Scientist: The target is a DUF1064 domain-containing protein from Oscillatoriales. The site is largely helical, with adjoining strands and loops, and the binder is an antibody Fv.

Target: MMINKYHAKGQYYDGHYFGSTLEAKVYHLLKKYDDRLLVHPQLTLVNGKKPWRPITWKPDFYSPVFNQYIEVKGALTTEFKFKMQLINYLNPGMIEDIWFVTRNRSYRWQGIYLMNIDEFQRHLKTQEFKVNRRTSTREKSTL

Starting Fv: VH: QITLKESGPTLVKPTQTLTLTCTFSGFSLSTPGIGVSWIRQPPGKALEWLASINRDDEKYYNPSLKSRLTVTKDTSKNQVVLTMTNMDPVDTATYYCARDKKGNLNYWGQGTLVTVSS VL: DIQMTQSPSSLSTSVGDRVTITCRASQDILPAVAWYQQKPGKAPKLLIYDALFLRSGVASRFSGSGSGTDFTFTISSLQPEDVATYFCQQNLDDHYTFGQGTKLEIK

Structure prediction before any mutation:
């Protein structure tokens, strides 16, 4: 049993390690909609320059179907707050490419809306409807 | 750094065809989930969506106007073109193009006023 | 087409007041609503997307709520620079529609 700093128990699914029950639940929800879901992708926020390493960010997921990063947070750590502030400074539009999921109740932090798991599940149904509706009703160009 | 700009005639006679070009920079229509939409606004009136086009050349038109509208793109030139036939004085409006992300119009051009008058 | 009924059509209030603008959709549109601010002579600016989410760079006094058919846009404490016309937009289907707008003024 692995216990991280949030007192969560780690779990393995499909060859991926999840550090919390919340993260694993979000994985299973997303997997229902996107079989190409990326787990723990890494993005470079600031390039490195010797002797300084790059500043990177590892969201919990990226969904190609929704074209969205997903960040699962049981608690807003100092590191999370710093990286969100850095993202907002460097590339303000990128915040819009991130869905934030939290444990108990939905809330706002500095304009960022964090959805609890039940609201996130409803959100995914809405987003799937928008994706599938556009696919089924759109006029496609033929070659 | 994302910008869009509408260009085309500002005066059109009734029955003529309007052709507007949206030239944009800072993004590409080769990006997944991104499109361009056309919206118009008669002076002092509400916004009215006209048409959209996306990476996959999928086109959407306002049903009340669809017989009069055509939207096309040239991805290599970062351009989208709107054509609207049989113009009438009630079509006098400011015409905008906007970057469309899943229906959310997050960047707009400055708009161009098109007046339809004899 | 999905109709968006926005109210009030105009509103005059004081700096510091809480402002509430509502939109009602003619059918369930889930949280597929955006809110735009338009100042005179300018293009609209997206403030809120998917009913709840604040666009990056937009002041935190702006917020949105609602789902289904009833949606609310709120300014927690009105500032002089918030004088504008506000529009809601549904984008659930492939035929976007806008509310008729709310003109906000300061007394």
């Amino acid at each position: 049993m692995m216990i991280n700093k949030y007192h969560a128990k780690g779990q393995y699914y499909d060859g991926h390690y999840f550090g919390s029950t919340l993260e694993a639940k979000v994985y299973h929800l997303l997997k229902k909609y996107d079989d190409r879901l990326l787990v723990h992708p890494q993005l470079t926020l600031v390039n490195g320059k010797k002797p300084w390493r790059p500043i990177t960010w590892k969201p919990d997921f990226y969904s190609p179907v929704f074209n969205q990063y997903i960040e699962v947070k049981g608690a807003l750590t100092t590191e999370f707050k710093f990286k969100m502030q850095l993202i907002n400074y460097l590339n303000p539009g990128m915040i819009e490419d991130i869905w934030f999921v939290t444990r108990n109740r939905s809330y706002r932090w500095q304009g960022i809306y964090l959805m609890n798991i039940d609201e996130f599940q409803r959100h995914l149904k809405t987003q799937e409807f928008k994706v599938n509706r556009r696919t089924s009703t759109r006029e496609k160009s033929t070659l | 750094q994302i910008t869009l700009k509408e260009s085309g005639p500002t005066l059109v006679k009734p029955t003529q065809t309007l052709t507007l070009t949206c030239t944009f920079s800072g993004f590409s229509l080769s990006t997944p989930g991104i499109g361009v939409s056309w919206i118009r606004q008669p002076p002092g009136k509400a916004l009215e969506w006209l048409a959209s086009i996306n990476r996959d050349d999928e086109k959407y038109y306002n049903p009340s106007l669809k017989s009069r509208l055509t939207v096309t793109k040239d991805t290599s030139k970062n351009q989208v073109v709107l054509t609207m036939t049989n113009m009438d004085p009630v079509d006098t409006a400011t015409y905008y193009c906007a970057r469309d992300k899943k229906g959310n119009l997050n960047y707009w051009g400055q708009g161009t006023l098109v007046t339809v008058s004899s | 087409d999905i109709q968006m009924t926005q109210s009030p059509s105009s509103l005059s209030t004081s700096v510091g007041d809480r402002v509430t603008i509502t939109c009602r959709a003619s059918q369930d549109i889930l949280p597929a609503v955006a809110w735009y601010q338009q100042k005179p002579g300018k293009a609209p600016k997206l403030l809120i997307y998917d009913a709840l989410f604040l666009r990056s760079g937009v002041a935190s006094r702006f917020s949105g709520s609602g789902s289904g058919t009833d949606f609310t846009f709120t300014i927690s404490s009105l500032q002089p620079e918030d004088v504008a016309t506000y529009f809601c937009q549904q984008n659930l289907d492939d035929h976007y529609t806008f509310g008729q707008g709310t003109k906000l003024e300061i007394k």

Colleague: Every structure and binding effect here is predicted, not measured. Numbering is sequential along each chain, and residues without a heavy-chain or light-chain label are the target's.

Scientist: Light-chain Asp93 only grazes Arg133. What does tyrosine do in its place?

Colleague: It gives a predicted gain and becomes the baseline. The ring rests on Phe129, while heavy-chain Tyr60 and light-chain Asp94 pick up Arg133. Aromatic packing probably helps settle this loop.

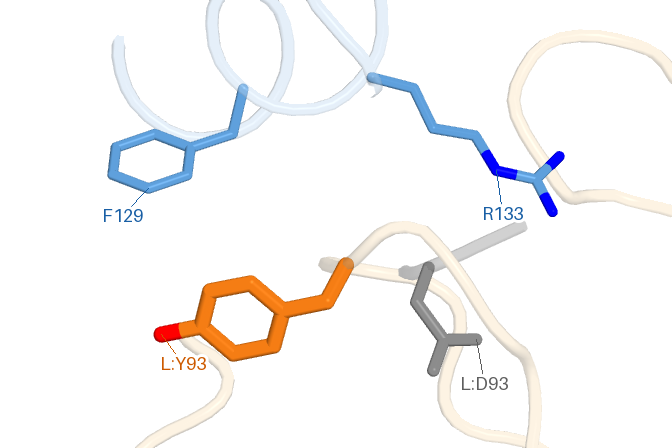
Tyrosine (orange) in place of light-chain Asp93 (gray), with target Phe129 and Arg133 (blue). These views use one predicted model apiece and draw its polar contacts as dashes; the text follows the consensus of the predictions, so the two can differ.

Scientist: And serine in place of that light-chain Tyr93, on Phe129?

Colleague: Computed binding goes down. A backbone hydrogen bond to Arg133 forms, but the neighbours' new contacts vanish. Serine seems too small to cover Phe129.

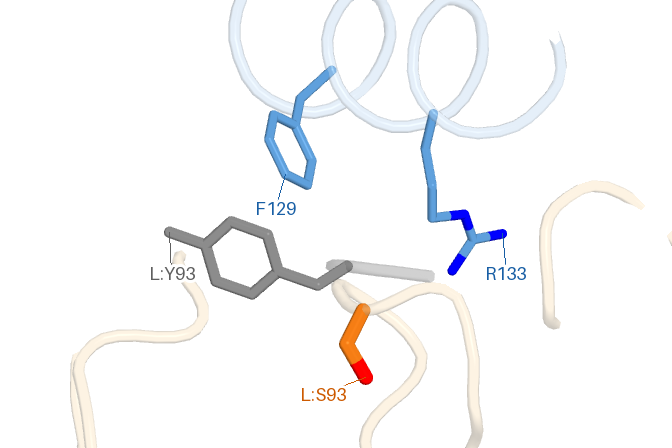
Serine in place of light-chain Tyr93, with Phe129 and Arg133.

Scientist: Take glutamine in place of heavy-chain Glu58, now without a steady contact, plus lysine and tyrosine in place of light-chain Leu52 and Phe53, both against Tyr113.

Colleague: Predicted binding holds level, so the baseline stays. Glutamine finds no partner; the others keep Tyr113 and make polar contacts with Glu119, apparently without net benefit.

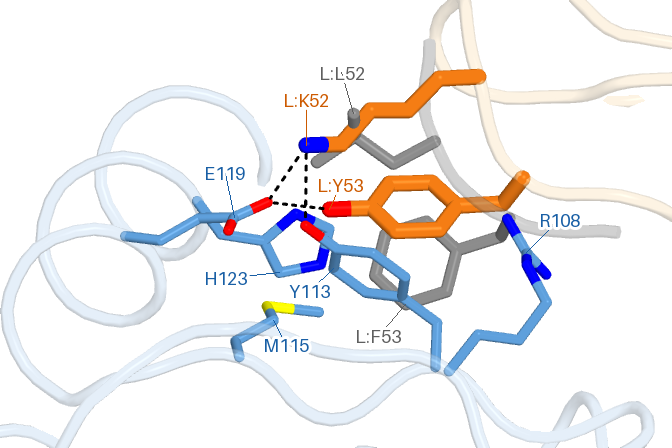
Lysine and tyrosine in place of light-chain Leu52 and Phe53, with Tyr113 and Glu119.

Scientist: What about arginine in place of heavy-chain Lys102, which contacts Phe66 and Lys130, with isoleucine and phenylalanine in place of light-chain Leu54, grazing Gly111, and light-chain Leu92, on Thr126 and Phe129?

Colleague: That variant underperforms in silico. Arginine adds hydrogen bonds to Gln68 and Gln127, and isoleucine reaches Arg108, but phenylalanine loses Thr126. Backbone bonds lost elsewhere may contribute; no single mutation can be blamed.

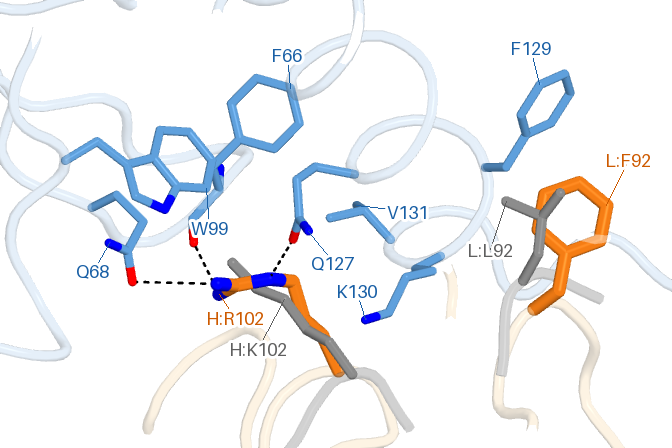
Arginine in place of heavy-chain Lys102 and phenylalanine in place of light-chain Leu92, with Gln68, Gln127 and Phe129.

Scientist: Next is histidine in place of heavy-chain Tyr61, which has no steady contact. With it come proline in place of light-chain Phe53, against Tyr113, Met115 and His123, and serine in place of light-chain Asn91, hydrogen-bonded to Lys130.

Colleague: The predicted loss is large. Histidine stays unengaged and serine keeps Lys130, but proline retains only Tyr113. Losing the aromatic ring is the likeliest cause, though it isn't isolated.

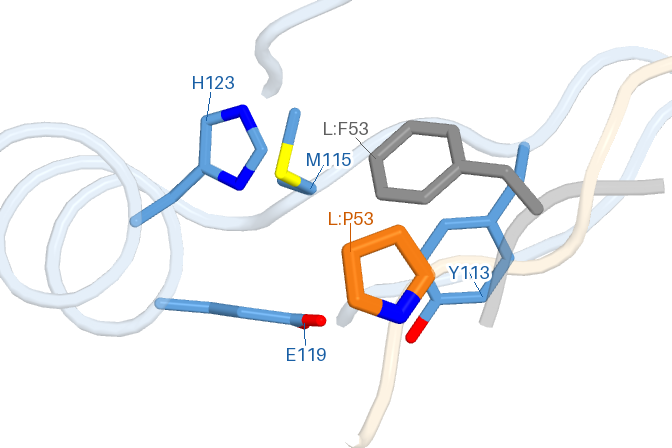
Proline in place of light-chain Phe53, with Tyr113, Met115 and His123.

Scientist: Light-chain Tyr96 lies against Arg133 and hydrogen-bonds to it. What if glycine takes its place?

Colleague: It is a poorer predicted binder. Both contacts go, as do light-chain Asp94's bonds to Arg133 and Thr135. The tyrosine probably holds the arginine in position.

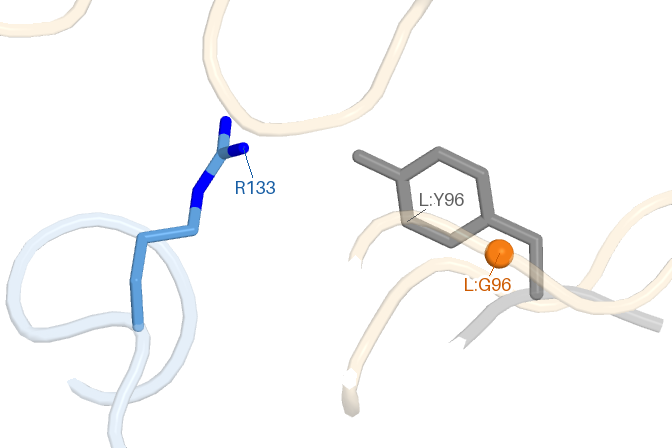
Glycine in place of light-chain Tyr96, with Arg133.

Scientist: Consider phenylalanine in place of both heavy-chain Tyr60, on Arg133, and light-chain Leu52, on Tyr113 and Glu119, plus aspartate in place of light-chain Tyr93, on Phe129.

Colleague: It is predicted to bind worse. The pose shifts, heavy-chain Phe60 moves to Arg134, light-chain Phe52 lacks the Glu119 contact, and aspartate leaves Phe129. Disruption around Phe129 and Arg133 may be responsible.

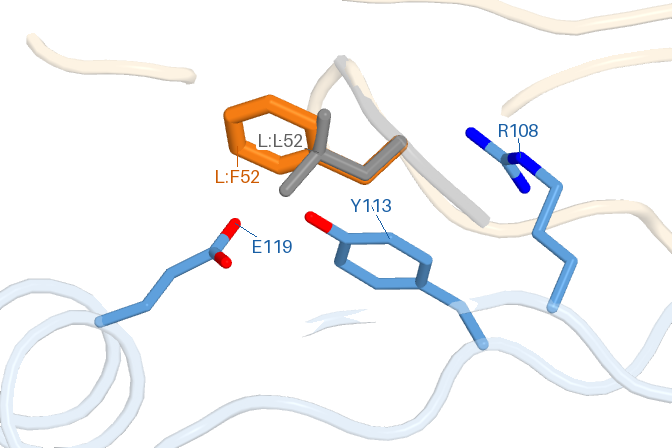
Phenylalanine in place of light-chain Leu52, with Arg108, Tyr113 and Glu119.

Scientist: Light-chain Asp50 hydrogen-bonds to Gln127 and forms a salt bridge with Lys130. How does threonine fare in its place?

Colleague: Computed binding goes down sharply. No reliable pose emerges, so new contacts can't be read, but the lost charge pairing is a plausible cause.

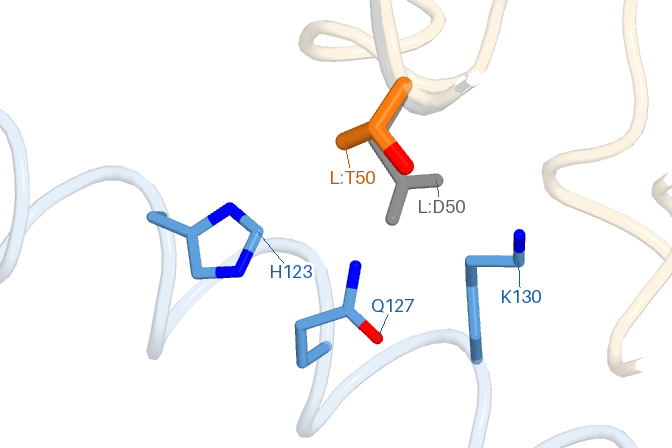
Threonine in place of light-chain Asp50, with Gln127 and Lys130.

Scientist: Suppose we have tryptophan in place of the unengaged heavy-chain Glu58, isoleucine in place of heavy-chain Tyr60, on Arg133, and glutamate in place of light-chain Asn91, bonded to Lys130.

Colleague: That brings a predicted loss. Tryptophan meets Arg138 and glutamate pairs with Lys130, but isoleucine leaves Arg133 and the pose moves. The rearrangement perhaps outweighs the new salt bridge.

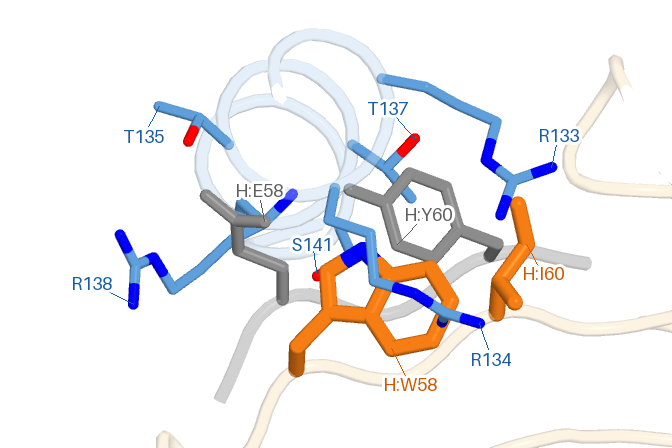
Tryptophan and isoleucine in place of heavy-chain Glu58 and Tyr60, with Arg133, Thr137 and Arg138.

Scientist: And lysine in place of light-chain Tyr96, Arg133's partner?

Colleague: It underperforms in silico. Lysine finds no lasting contact, the pose shifts, and neighbours release Arg133. As with glycine, the missing tyrosine could explain it; charge repulsion may add to that.

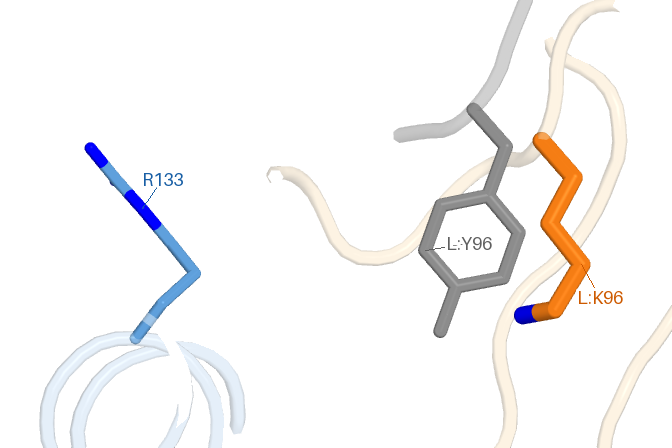
Lysine in place of light-chain Tyr96, with Arg133.

Scientist: Heavy-chain Ser52 and light-chain His95 skim Arg133, and light-chain Leu54 skims Gly111. What of tyrosine, glutamate and tyrosine in their respective places?

Colleague: Computed binding is about unchanged, and the baseline stands. The tyrosines reach Arg133 and Arg108, and glutamate bonds to Ser136. Hydrogen bonds lost elsewhere may cancel those additions.

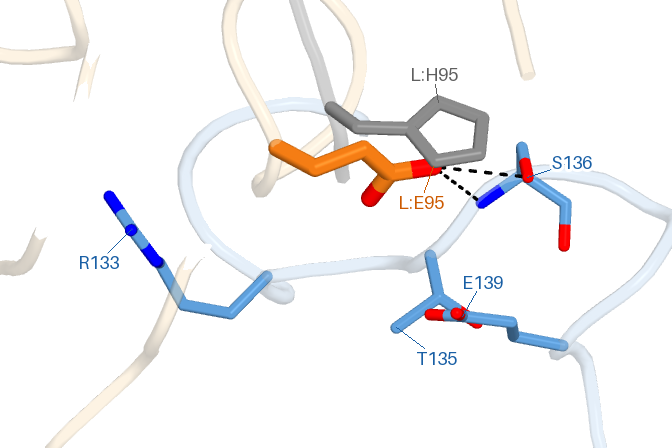
Glutamate in place of light-chain His95, with Arg133 and Ser136.

Scientist: Now take tyrosine in place of heavy-chain Ser52 and arginine in place of light-chain His95, both near Arg133, with glycine in place of light-chain Asp50, which holds Gln127 and Lys130.

Colleague: This is a far poorer predicted binder. Tyrosine just brushes Arg134, and the others hold nothing steadily. Given the threonine variant, I suspect the missing aspartate most.

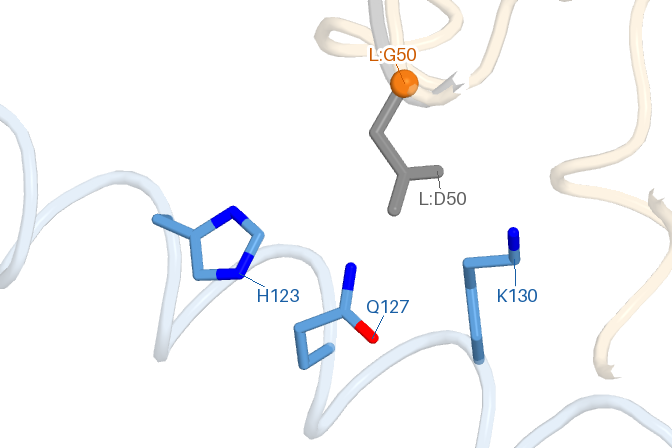
Glycine in place of light-chain Asp50, with Gln127 and Lys130.

Scientist: What about aspartate alone in place of heavy-chain Tyr60, on Arg133?

Colleague: Computed binding goes down. Despite its charge, aspartate leaves Arg133 for Arg138, and light-chain Asp94 loses contacts. Arg133 seems better served here by tyrosine packing.

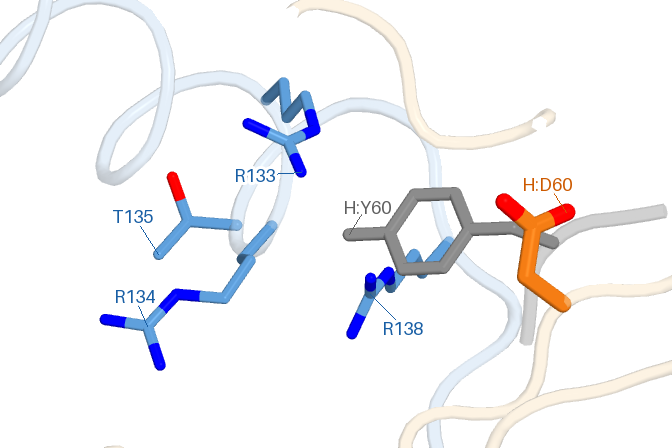
Aspartate in place of heavy-chain Tyr60, with Arg133 and Arg138.

Scientist: Another variant has asparagine in place of the unengaged heavy-chain Glu58, leucine in place of light-chain Pro31, on Thr126, and phenylalanine in place of light-chain Leu52, on Tyr113 and Glu119.

Colleague: It is predicted to bind far better, and all three mutations enter the baseline. Leucine spans Arg122, His123 and Thr126, with a backbone hydrogen bond to Thr126. Phenylalanine keeps the old contacts, and asparagine makes no steady ones. Leucine's broader cover of the helix may explain the gain, but no variant isolates it.

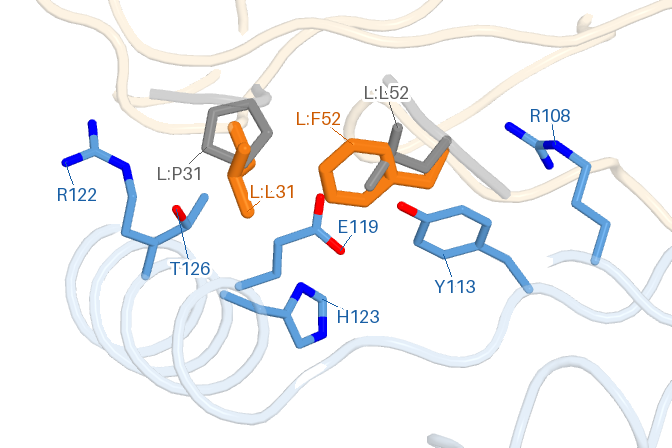
Leucine and phenylalanine in place of light-chain Pro31 and Leu52, with Tyr113, Arg122, His123 and Thr126.

Scientist: Light-chain Tyr93 now touches Phe129, Thr135, Ser136 and Glu139. What about aspartate in its place, with phenylalanine in place of heavy-chain Tyr60, on Arg133, and proline in place of light-chain His95, grazing Ser136?

Colleague: The prediction is roughly a tie, so none is kept. Aspartate forms a salt bridge with Arg133, phenylalanine meets Arg134, and proline sits free. The bridge may compensate for the lost packing.

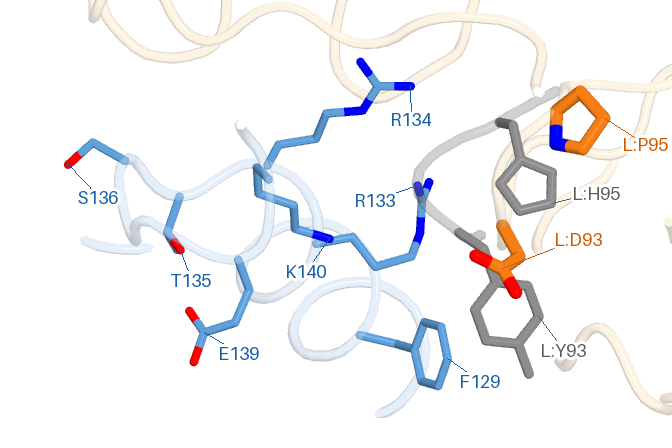
Aspartate and proline in place of light-chain Tyr93 and His95, with Phe129, Arg133 and Ser136.

Scientist: And alanine in place of that same light-chain Tyr93, with threonine in place of light-chain Leu92, on Thr126 and Phe129, and tyrosine in place of heavy-chain Asn104, skimming Lys130?

Colleague: It underperforms badly in silico. The pose shifts, alanine loses contact, threonine keeps only Phe129, and tyrosine merely brushes Glu96. Shrinking two adjacent side chains probably strips too much packing.

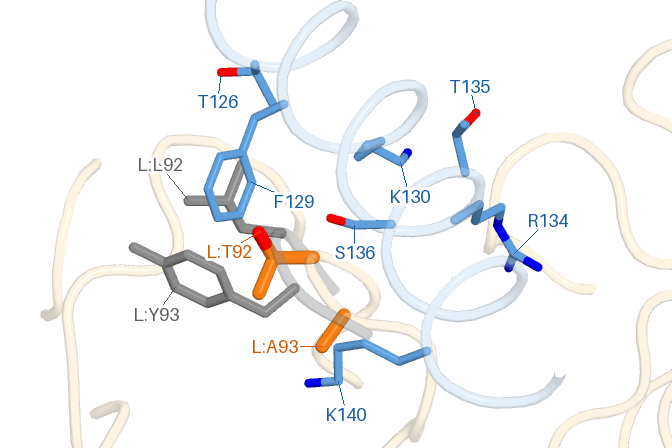
Threonine and alanine in place of light-chain Leu92 and Tyr93, with Thr126 and Phe129.

Scientist: Which design is best overall?

Colleague: The one carrying heavy-chain Asn58 and light-chain Leu31, Phe52 and Tyr93. It is a far better predicted binder than the start, with a confidently modelled interface.

Final Fv: VH: QITLKESGPTLVKPTQTLTLTCTFSGFSLSTPGIGVSWIRQPPGKALEWLASINRDDNKYYNPSLKSRLTVTKDTSKNQVVLTMTNMDPVDTATYYCARDKKGNLNYWGQGTLVTVSS VL: DIQMTQSPSSLSTSVGDRVTITCRASQDILLAVAWYQQKPGKAPKLLIYDAFFLRSGVASRFSGSGSGTDFTFTISSLQPEDVATYFCQQNLYDHYTFGQGTKLEIK

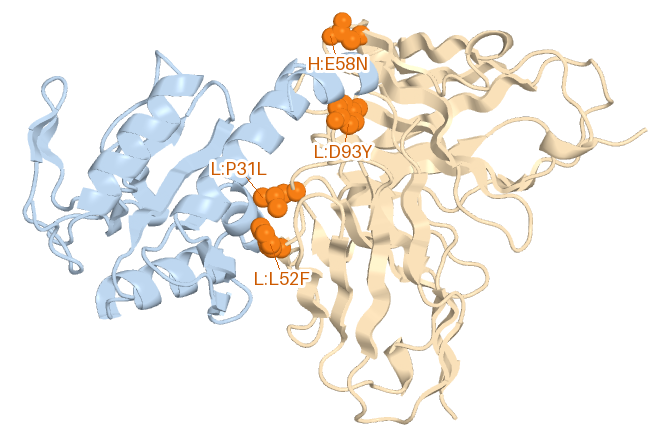
The final complex, with the target pale blue, the binder pale orange and the mutated side chains as orange spheres.

Scientist: So what does this target want?

Colleague: The predictions favor an interface led by the light chain, with light-chain Asp50 paired to Lys130 and Gln127. Around it they favor hydrophobic packing: light-chain Leu31 along the helix, Leu92 on Thr126 and Phe129, and rings at light-chain positions 52 and 53 against Tyr113, although that evidence comes from combined mutations. Light-chain Tyr93 suits Phe129, while light-chain Tyr96 and heavy-chain Tyr60 suit Arg133.

They disfavor removing light-chain Asp50, putting small residues at these aromatic positions, or exchanging the tyrosines on Arg133 for charges. Aspartate at light-chain position 93 holds level only in a combination where it pairs with Arg133. Extra polar contacts alone do not promise a predicted gain.